# Reading a nanobody interface with a hydrolase

Target hydrolase: MGEKWVPEIMTPLKQDIVRVPKIISQASGIRIFGKRIKSIIFTTDIAIIRNTDANAVIAVYPFTPHPAITKSIIEAADIPVFSGVGGGLTQGMRSAYMSLFAEAQGSIGVVLNGPTPIETIEMVCEVVDIPVVSTVTSIYTPIEEKLKAGVTMINISAGKETAETVRFFRERYPELPIIATGGPTDESIQETIEAGANAITYTPPTNGELFSHKMDKYRKQERSESY

Starting nanobody, numbered sequentially along the chain: EVQLVESGGGLVQPGGSLTLSCAASGFTVSEWNPAWYRQAPGKKRELVAGILRTGGKFYADSVKGRFTISRDNAKNSVYLQMNSLRAEDTAVYYCAAKDIGGGGRRGKRYWGQGTLVTVSS

Modelled complex:
Amino acid sequence: MGEKWVPEIMTPLKQDIVRVPKIISQASGIRIFGKRIKSIIFTTDIAIIRNTDANAVIAVYPFTPHPAITKSIIEAADIPVFSGVGGGLTQGMRSAYMSLFAEAQGSIGVVLNGPTPIETIEMVCEVVDIPVVSTVTSIYTPIEEKLKAGVTMINISAGKETAETVRFFRERYPELPIIATGGPTDESIQETIEAGANAITYTPPTNGELFSHKMDKYRKQERSESY
Amino acid sequence: EVQLVESGGGLVQPGGSLTLSCAASGFTVSEWNPAWYRQAPGKKRELVAGILRTGGKFYADSVKGRFTISRDNAKNSVYLQMNSLRAEDTAVYYCAAKDIGGGGRRGKRYWGQGTLVTVSS
């Protein structure tokens, strides 16, 4: 009775897409520049970014941030991009310059990794006006100084302890915007949302994994049609 | 009301020195990130120097070693000592302070009126 009808347009273009778990729609969302964001796909793969139903992408990668990567992802994406800007110990102003570059390219926000020094966070927050996200990996991460430095929201990635970590920080910071890693099950995503996460990141299968599944389908179909 | 009032601009010869001052009111300079920006005609406003809330200082590469930012918490003031001035330093210099924000919001940056520095060639 209360559920709205949502028509789906059927087209041969983009017949397969990477869908985020439907349960993520239960998250409250984070409103940034008027867009309500509940699902955030965690990838730097442009093909996946262009073929997903996620509300946004978080493009963090375990290498030194590079302008060419940031520019290419933002240019290709048709959804908002959170750009990883690193925060290595010897690169304080470099992280700030990367953050300003990401803002100029149209990033919706920048992401600093957990061990980023407070001085780097302060430099980034000085130069950009877009949201600044800090990744948090446990309840032992002291976030008070990060918030004072200007961090706008946190991204909780604590493995099996993610829901508990979300609850810990939600209880202490009732109004803090919280992004949290989703998975591996719908139940664990639901627990994380119930603990107080406003938005959920989803790690998609890799392009190779997606391709492998498609090739298996073709092989099965060819065998079926041959008989 | 947050106010920032610059002074000390003027005409100076290349190689000369100049000290800019910024008197702040409506906030405490040690609690925000005070900074100096500059804008040459037809260019975007650019960061020159800043002081972090923690006391650390940072500079644009183009001025490092020539400019020094400082603050005087008792006078609630910020200074920019400019040495070895060059023609490309000619700009309107703005004192700025950012209420950094955090925890769900981004803070606002406040600006002074600007003071003109001209380095004649």

All structures and outcomes here come from comparing computed models of the complex, not from measurement.

## Leu52→His/Arg106→Leu

What do histidine in CDR2 and leucine in CDR3 do? The modelled interface deteriorates sharply, leaving no reliable pose. In the starting nanobody, our working design, Leu52 rests against target Glu119, Glu122 and Met123, while Arg106 hydrogen-bonds to the target backbone at Cys125, Val128, Ile130 and Gly150. Both sites change character, so neither mutation takes the blame alone.

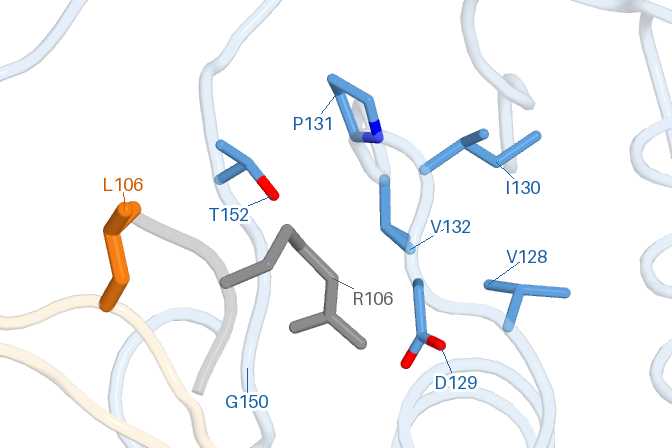
Arg106→Leu overlaid on the earlier pose near target Ile130 and Pro131, with the old side chain gray, the new orange and target residues blue. The close-ups each come from a single predicted structure, whose polar contacts are dashed; some don't hold up in repeat predictions, and the text doesn't count them.

## Arg53→Pro/Gly101→Arg/Arg106→Leu

What if two arginines go and another appears? This mutant is a far poorer predicted binder and cannot be placed with confidence. Proline cannot keep the salt bridge from CDR2's Arg53 to target Glu122, and position 101 gains bulk where glycine only grazes target Leu147 and Gly150.

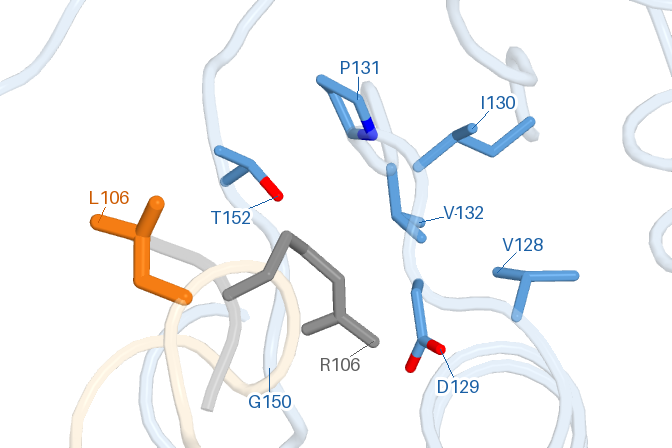
Arg106→Leu on the earlier pose, beside target Asp129, Ile130 and Pro131.

## Arg53→Met/Ile100→Gln/Arg106→Tyr

How do three neutral replacements fare? They come out far behind in the prediction, with no dependable pose. Besides removing two positive charges, they put a polar amide where CDR3's Ile100 nestles against target Cys125, Ala149 and Gly150, possibly a poor match for that patch.

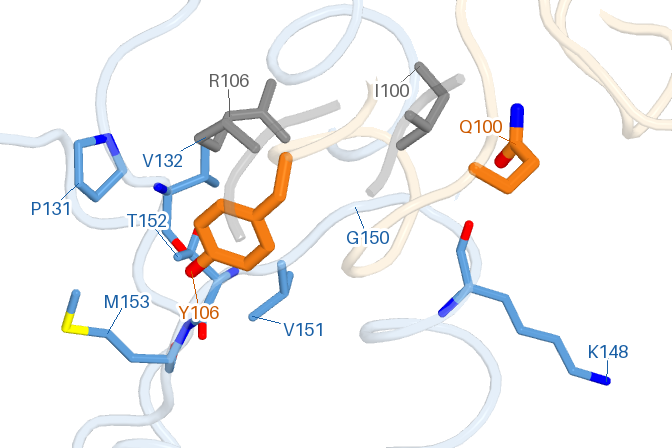
Arg106→Tyr/Ile100→Gln on the earlier pose, near target Pro131, Lys148 and Gly150.

## Ala35→Leu/Gly104→Ala/Arg109→Leu

Do CDR1 and CDR3 want more hydrocarbon? The modelled interface deteriorates badly, and its geometry is uncertain. Leucine cannot reproduce Arg109's salt bridges to target Glu126 and Asp129. Alanine may also disturb Gly104's backbone hydrogen bond to target Thr152.

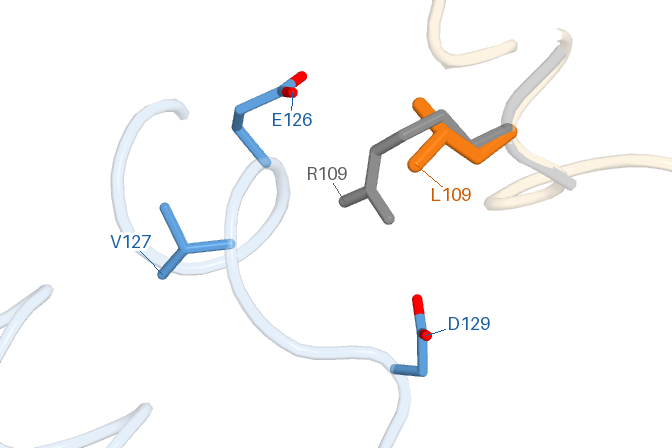
Arg109→Leu on the earlier pose, beside target Glu126 and Asp129.

## Thr54→Ser/Gly56→Arg

What about trimming one CDR2 side chain and adding another? This mutant is a better predicted binder and becomes the working design. Ser54 keeps threonine's hydrogen bond to target Glu122. Where glycine has no steady partner, Arg56 lies against target Glu119 and forms a salt bridge with Glu122.

Nearby, the binder's Asn33 replaces Tyr37 in bonding to target Glu126, and Leu52 trades target Glu119 and Met123 for Glu126. Positive charge facing an acidic helix plausibly explains the gain, though neither mutation is tested alone.

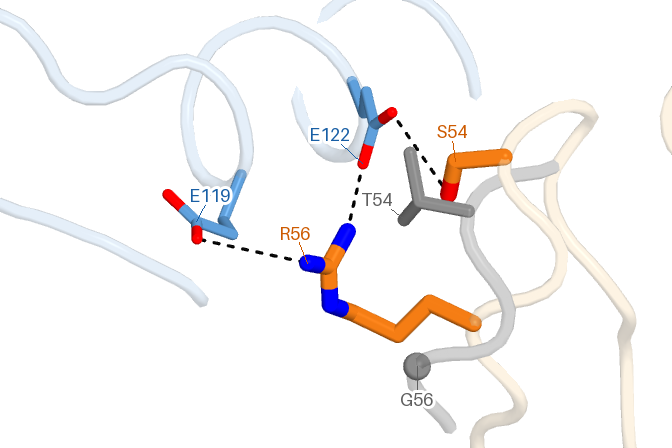
Thr54→Ser/Gly56→Arg beside target Glu119 and Glu122.

## Gly102→Val/Arg106→Tyr/Gly107→His

How does CDR3 take a branch and two rings? It falls far behind the working design in the prediction, and the pose shifts. Tyr106 loses arginine's backbone bonds and finds no steady partner. His107 bonds to the backbone of target Gly150, but the binder's Asn33 and Ser54 lose their hydrogen bonds, and the new contacts apparently do not compensate.

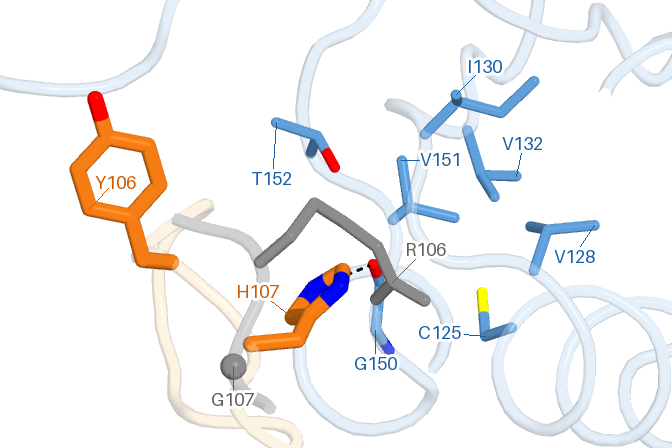
Arg106→Tyr/Gly107→His near target Ile130, Gly150 and Thr152.

## Gly102→Leu/Arg109→Lys

Can lysine stand in for arginine while a CDR3 glycine grows? The result is a much poorer predicted binder without a trustworthy pose. Lysine keeps the charge but may not match Arg109's hold on both the backbone and side chain of target Glu126. Alternatively, Leu102 may crowd target Leu147 and Val151.

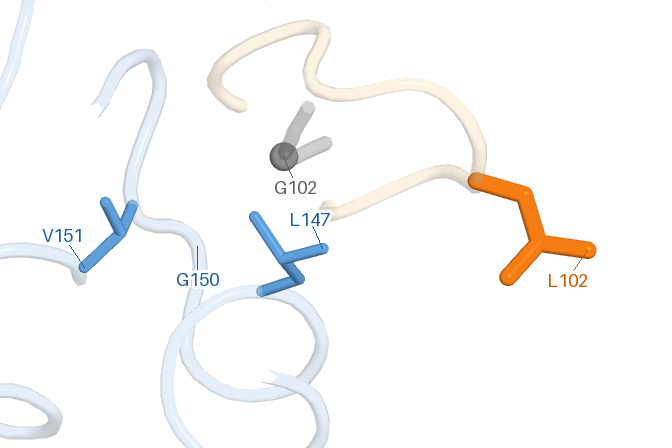
Gly102→Leu on the earlier pose, near target Leu147, Gly150 and Val151.

## Arg106→Tyr/Arg109→Asn

What if these two CDR3 arginines become neutral and polar? The modelled interface deteriorates severely, with no convincing placement. Asparagine cannot form a salt bridge with target Glu126, and tyrosine's single hydroxyl is unlikely to replace Arg106's spread of bonds to the target backbone.

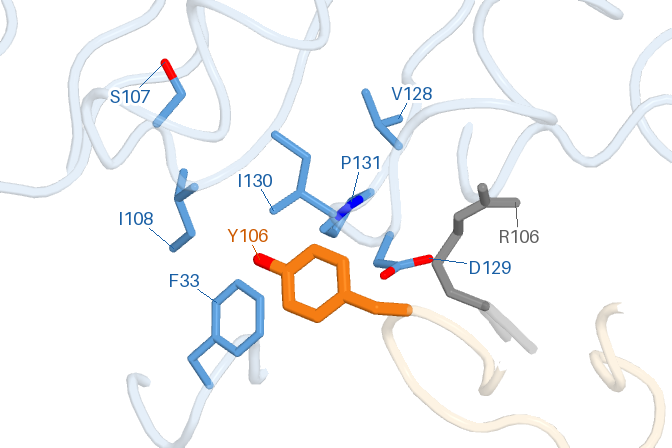
Arg106→Tyr on the earlier pose, near target Phe33, Ile130 and Pro131.

## Ser54→Arg/Gly104→Trp

Is there room for another CDR2 arginine and a CDR3 tryptophan? The pair lands far behind in the prediction, its pose unresolved. Arginine might suit target Glu122 in charge yet be too long for serine's place. Tryptophan could instead disrupt Gly104's backbone pairing with target Thr152.

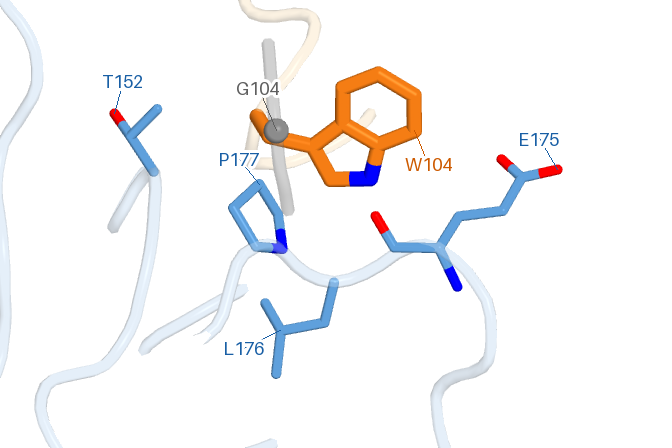
Gly104→Trp near target Thr152, Glu175, Leu176 and Pro177.

## Arg53→Asp/Arg56→Asn

Does the charge of CDR2 matter? This mutant is a far poorer predicted binder, lacking a credible pose. In the working design, Arg53 bonds to the backbone of target Lys148 and Arg56 pairs with target Glu122. Removing both and adding a carboxylate probably turns attraction to the acidic helix into repulsion.

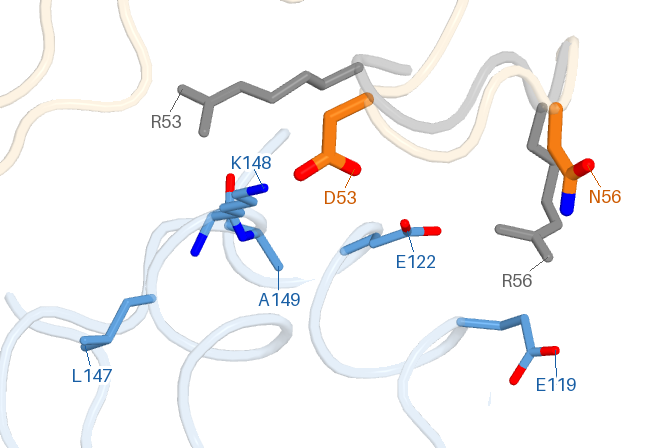
Arg53→Asp/Arg56→Asn on the earlier pose, near target Glu119, Glu122 and Lys148.

## Leu52→His/Arg56→Asn/Arg106→Leu

What happens when two polar CDR2 replacements accompany leucine in CDR3? The modelled interface deteriorates greatly, and no clear pose emerges. The mutations alter Leu52's fit against target Glu122 and Glu126 while removing the groups behind Arg56's salt bridge and Arg106's hydrogen bonds.

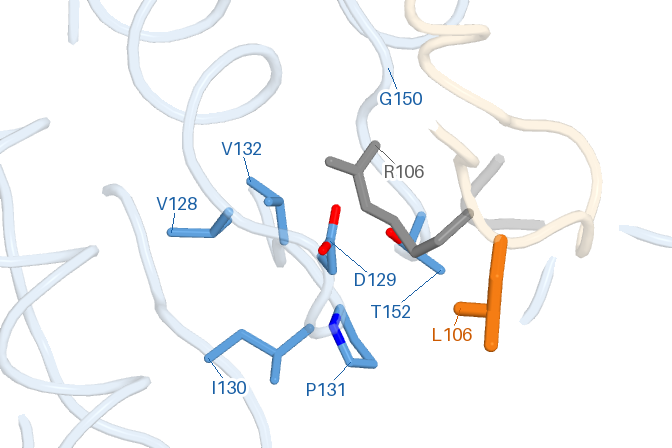
Arg106→Leu on the earlier pose, near target Val128, Ile130 and Gly150.

## Leu52→His/Arg56→Asn

And the same CDR2 pair with Arg106 left in place? It too comes out far behind in the prediction, with no reliable pose. These two mutations therefore suffice for the loss, presumably by loosening the hold around target Glu122. The previous result thus says little about Leu106.

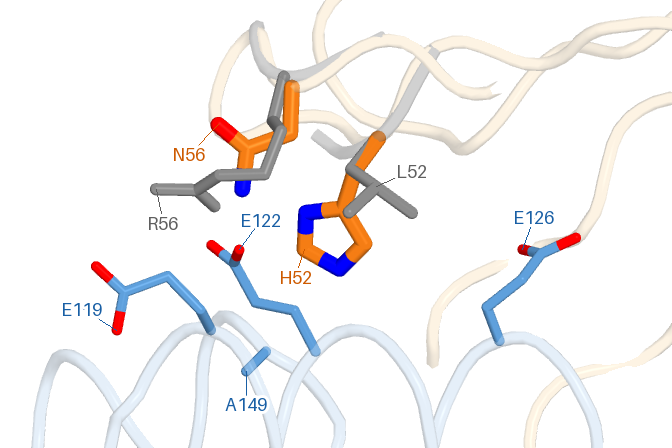
Leu52→His/Arg56→Asn on the earlier pose, beside target Glu119, Glu122 and Glu126.

## Leu52→Asn/Arg53→Trp/Arg109→His

Can rings replace two arginines while an amide replaces leucine? This gives a much poorer predicted binder whose placement is uncertain. Packing on the target helix, the bond to target Lys148 and the salt bridge to target Glu126 are all at risk, and their contributions cannot be separated.

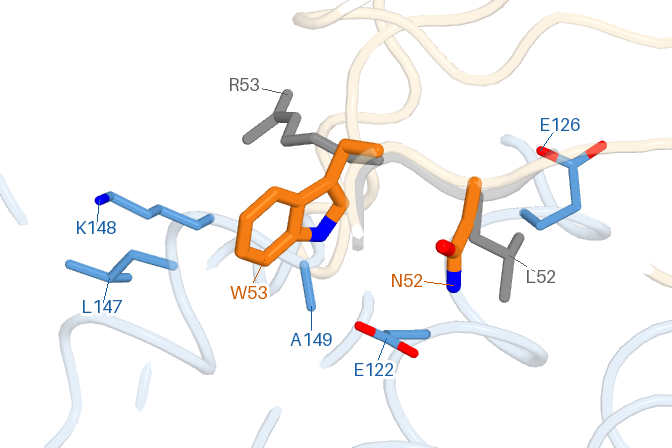
Leu52→Asn/Arg53→Trp on the earlier pose, near target Glu122, Glu126 and Lys148.

## Gly103→Gln/Arg109→Asn

What do two amides in CDR3 bring? The modelled interface deteriorates steeply, and the nanobody sits in a different pose. Position 103 loses its backbone pairing with target Val151, and position 109 leaves target Glu126 for a hydrogen bond to target Arg172. The original contacts may help hold the loop in register.

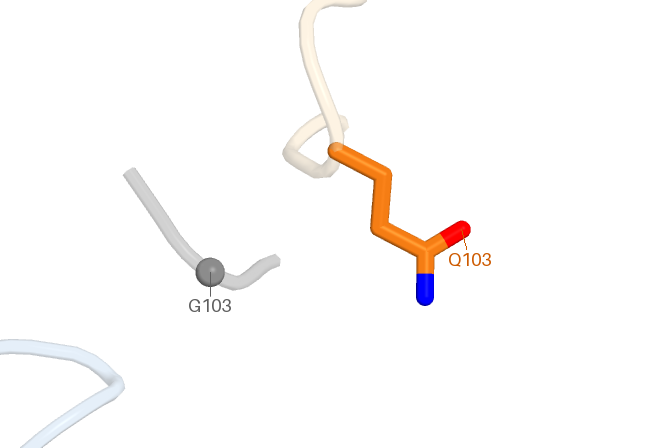
Gly103→Gln with the old binder laid onto the new pose, and no target residue close enough to draw.

## Lys57→Thr/Phe58→Val/Arg106→Leu

How does Leu106 fare alongside two smaller CDR2 residues? This mutant comes out ahead in the prediction, and all three mutations join the working design. Leu106 gives up arginine's hydrogen bonds but still lies against target Ile130 and Pro131 and adds Phe33, a nonpolar patch that suits leucine. Val58 meets target Met123 where phenylalanine meets Glu126, and position 57 still has no steady partner.

The binder's Tyr37 also regains its bond to target Glu126, and Arg109 its salt bridge to target Asp129. Better hydrophobic matching may contribute, but no single mutation can be credited. The earlier losses involving Leu106 may well reflect its companions.

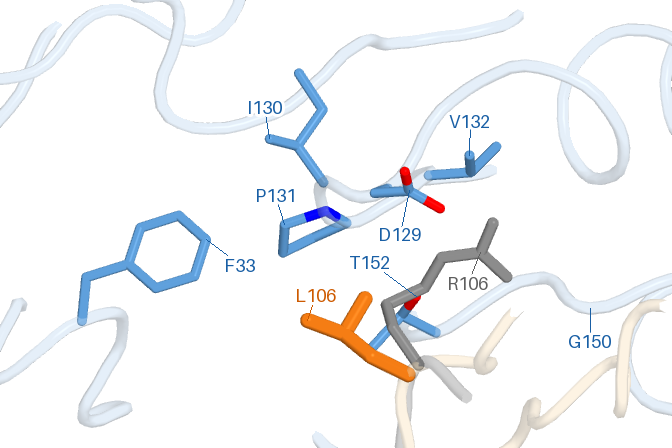
Arg106→Leu beside target Phe33, Ile130 and Pro131.

## Asn33→Lys/Gly104→Trp/Leu106→Trp

What about two CDR3 tryptophans and a CDR1 lysine? The mutant is a far poorer predicted binder, with no dependable pose. The rings may overfill Leu106's patch or obstruct backbone pairing with target Thr152, and lysine may be too long to mimic Asn33's bond to target Glu126.

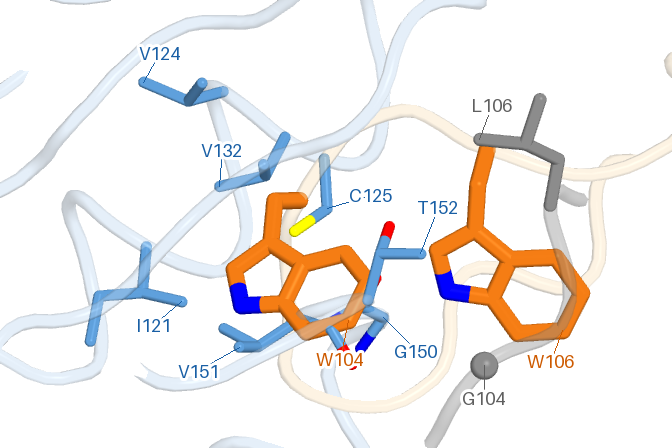
Gly104→Trp/Leu106→Trp on the earlier pose, near target Cys125, Val132 and Thr152.

## Leu52→Asn/Ile100→Leu

Do replacements of similar size make a difference? The modelled interface deteriorates greatly. Leu100 keeps contact with target Ala149 and adds Cys125, but Asn52 only brushes target Glu122. Although Arg53 gains a salt bridge there, the binder loses the hydrogen bonds from Tyr37 and Ser54 and the packing from Val58. This suggests, without isolating it, that Leu52 helps seat CDR2.

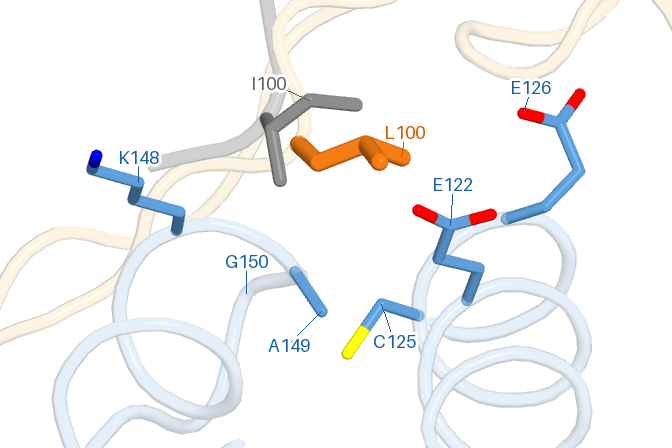
Ile100→Leu near target Cys125, Lys148 and Ala149.

## What the predictions favor

The best design in the series carries Thr54→Ser/Gly56→Arg/Lys57→Thr/Phe58→Val/Arg106→Leu. It is a far better predicted binder than the start, with a moderately confident modelled interface.

Its sequence: EVQLVESGGGLVQPGGSLTLSCAASGFTVSEWNPAWYRQAPGKKRELVAGILRSGRTVYADSVKGRFTISRDNAKNSVYLQMNSLRAEDTAVYYCAAKDIGGGGRLGKRYWGQGTLVTVSS

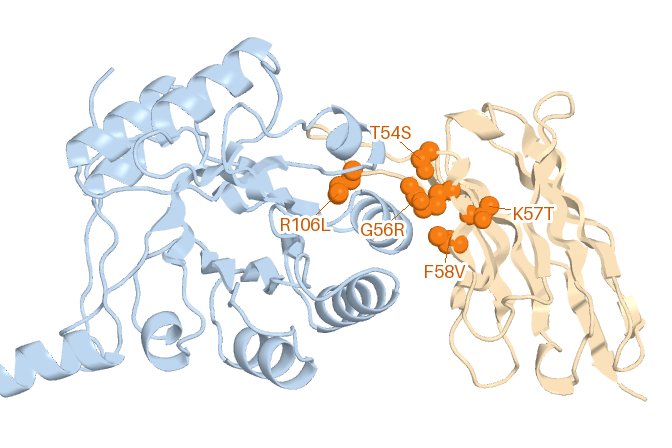
The final complex, with the target pale blue, the binder pale orange and side chains that differ from the start as orange spheres.

The predictions favor positive charge facing the target's acidic helix and the loop after it: Arg56 at target Glu122, and Lys98 and Arg109 around target Glu126 and Asp129. The binder's Asn33, Ser54 and framework Tyr37 add hydrogen bonds to those glutamates, while Arg53 reaches the backbone of target Lys148.

They also favor moderately sized aliphatic side chains: Leu52 against the helix, Val58 at target Met123, Ile100 at target Ala149, and Leu106 at target Phe33, Ile130 and Pro131. Glycines at binder positions 103 and 104 pair backbone to backbone with target Val151 and Thr152.

They disfavor combinations that strip CDR2 of its arginines, make position 52 polar, replace Arg109, put an aromatic ring at 106 or enlarge the CDR3 glycines. Every mutant combines mutations, so each of these preferences remains an inference.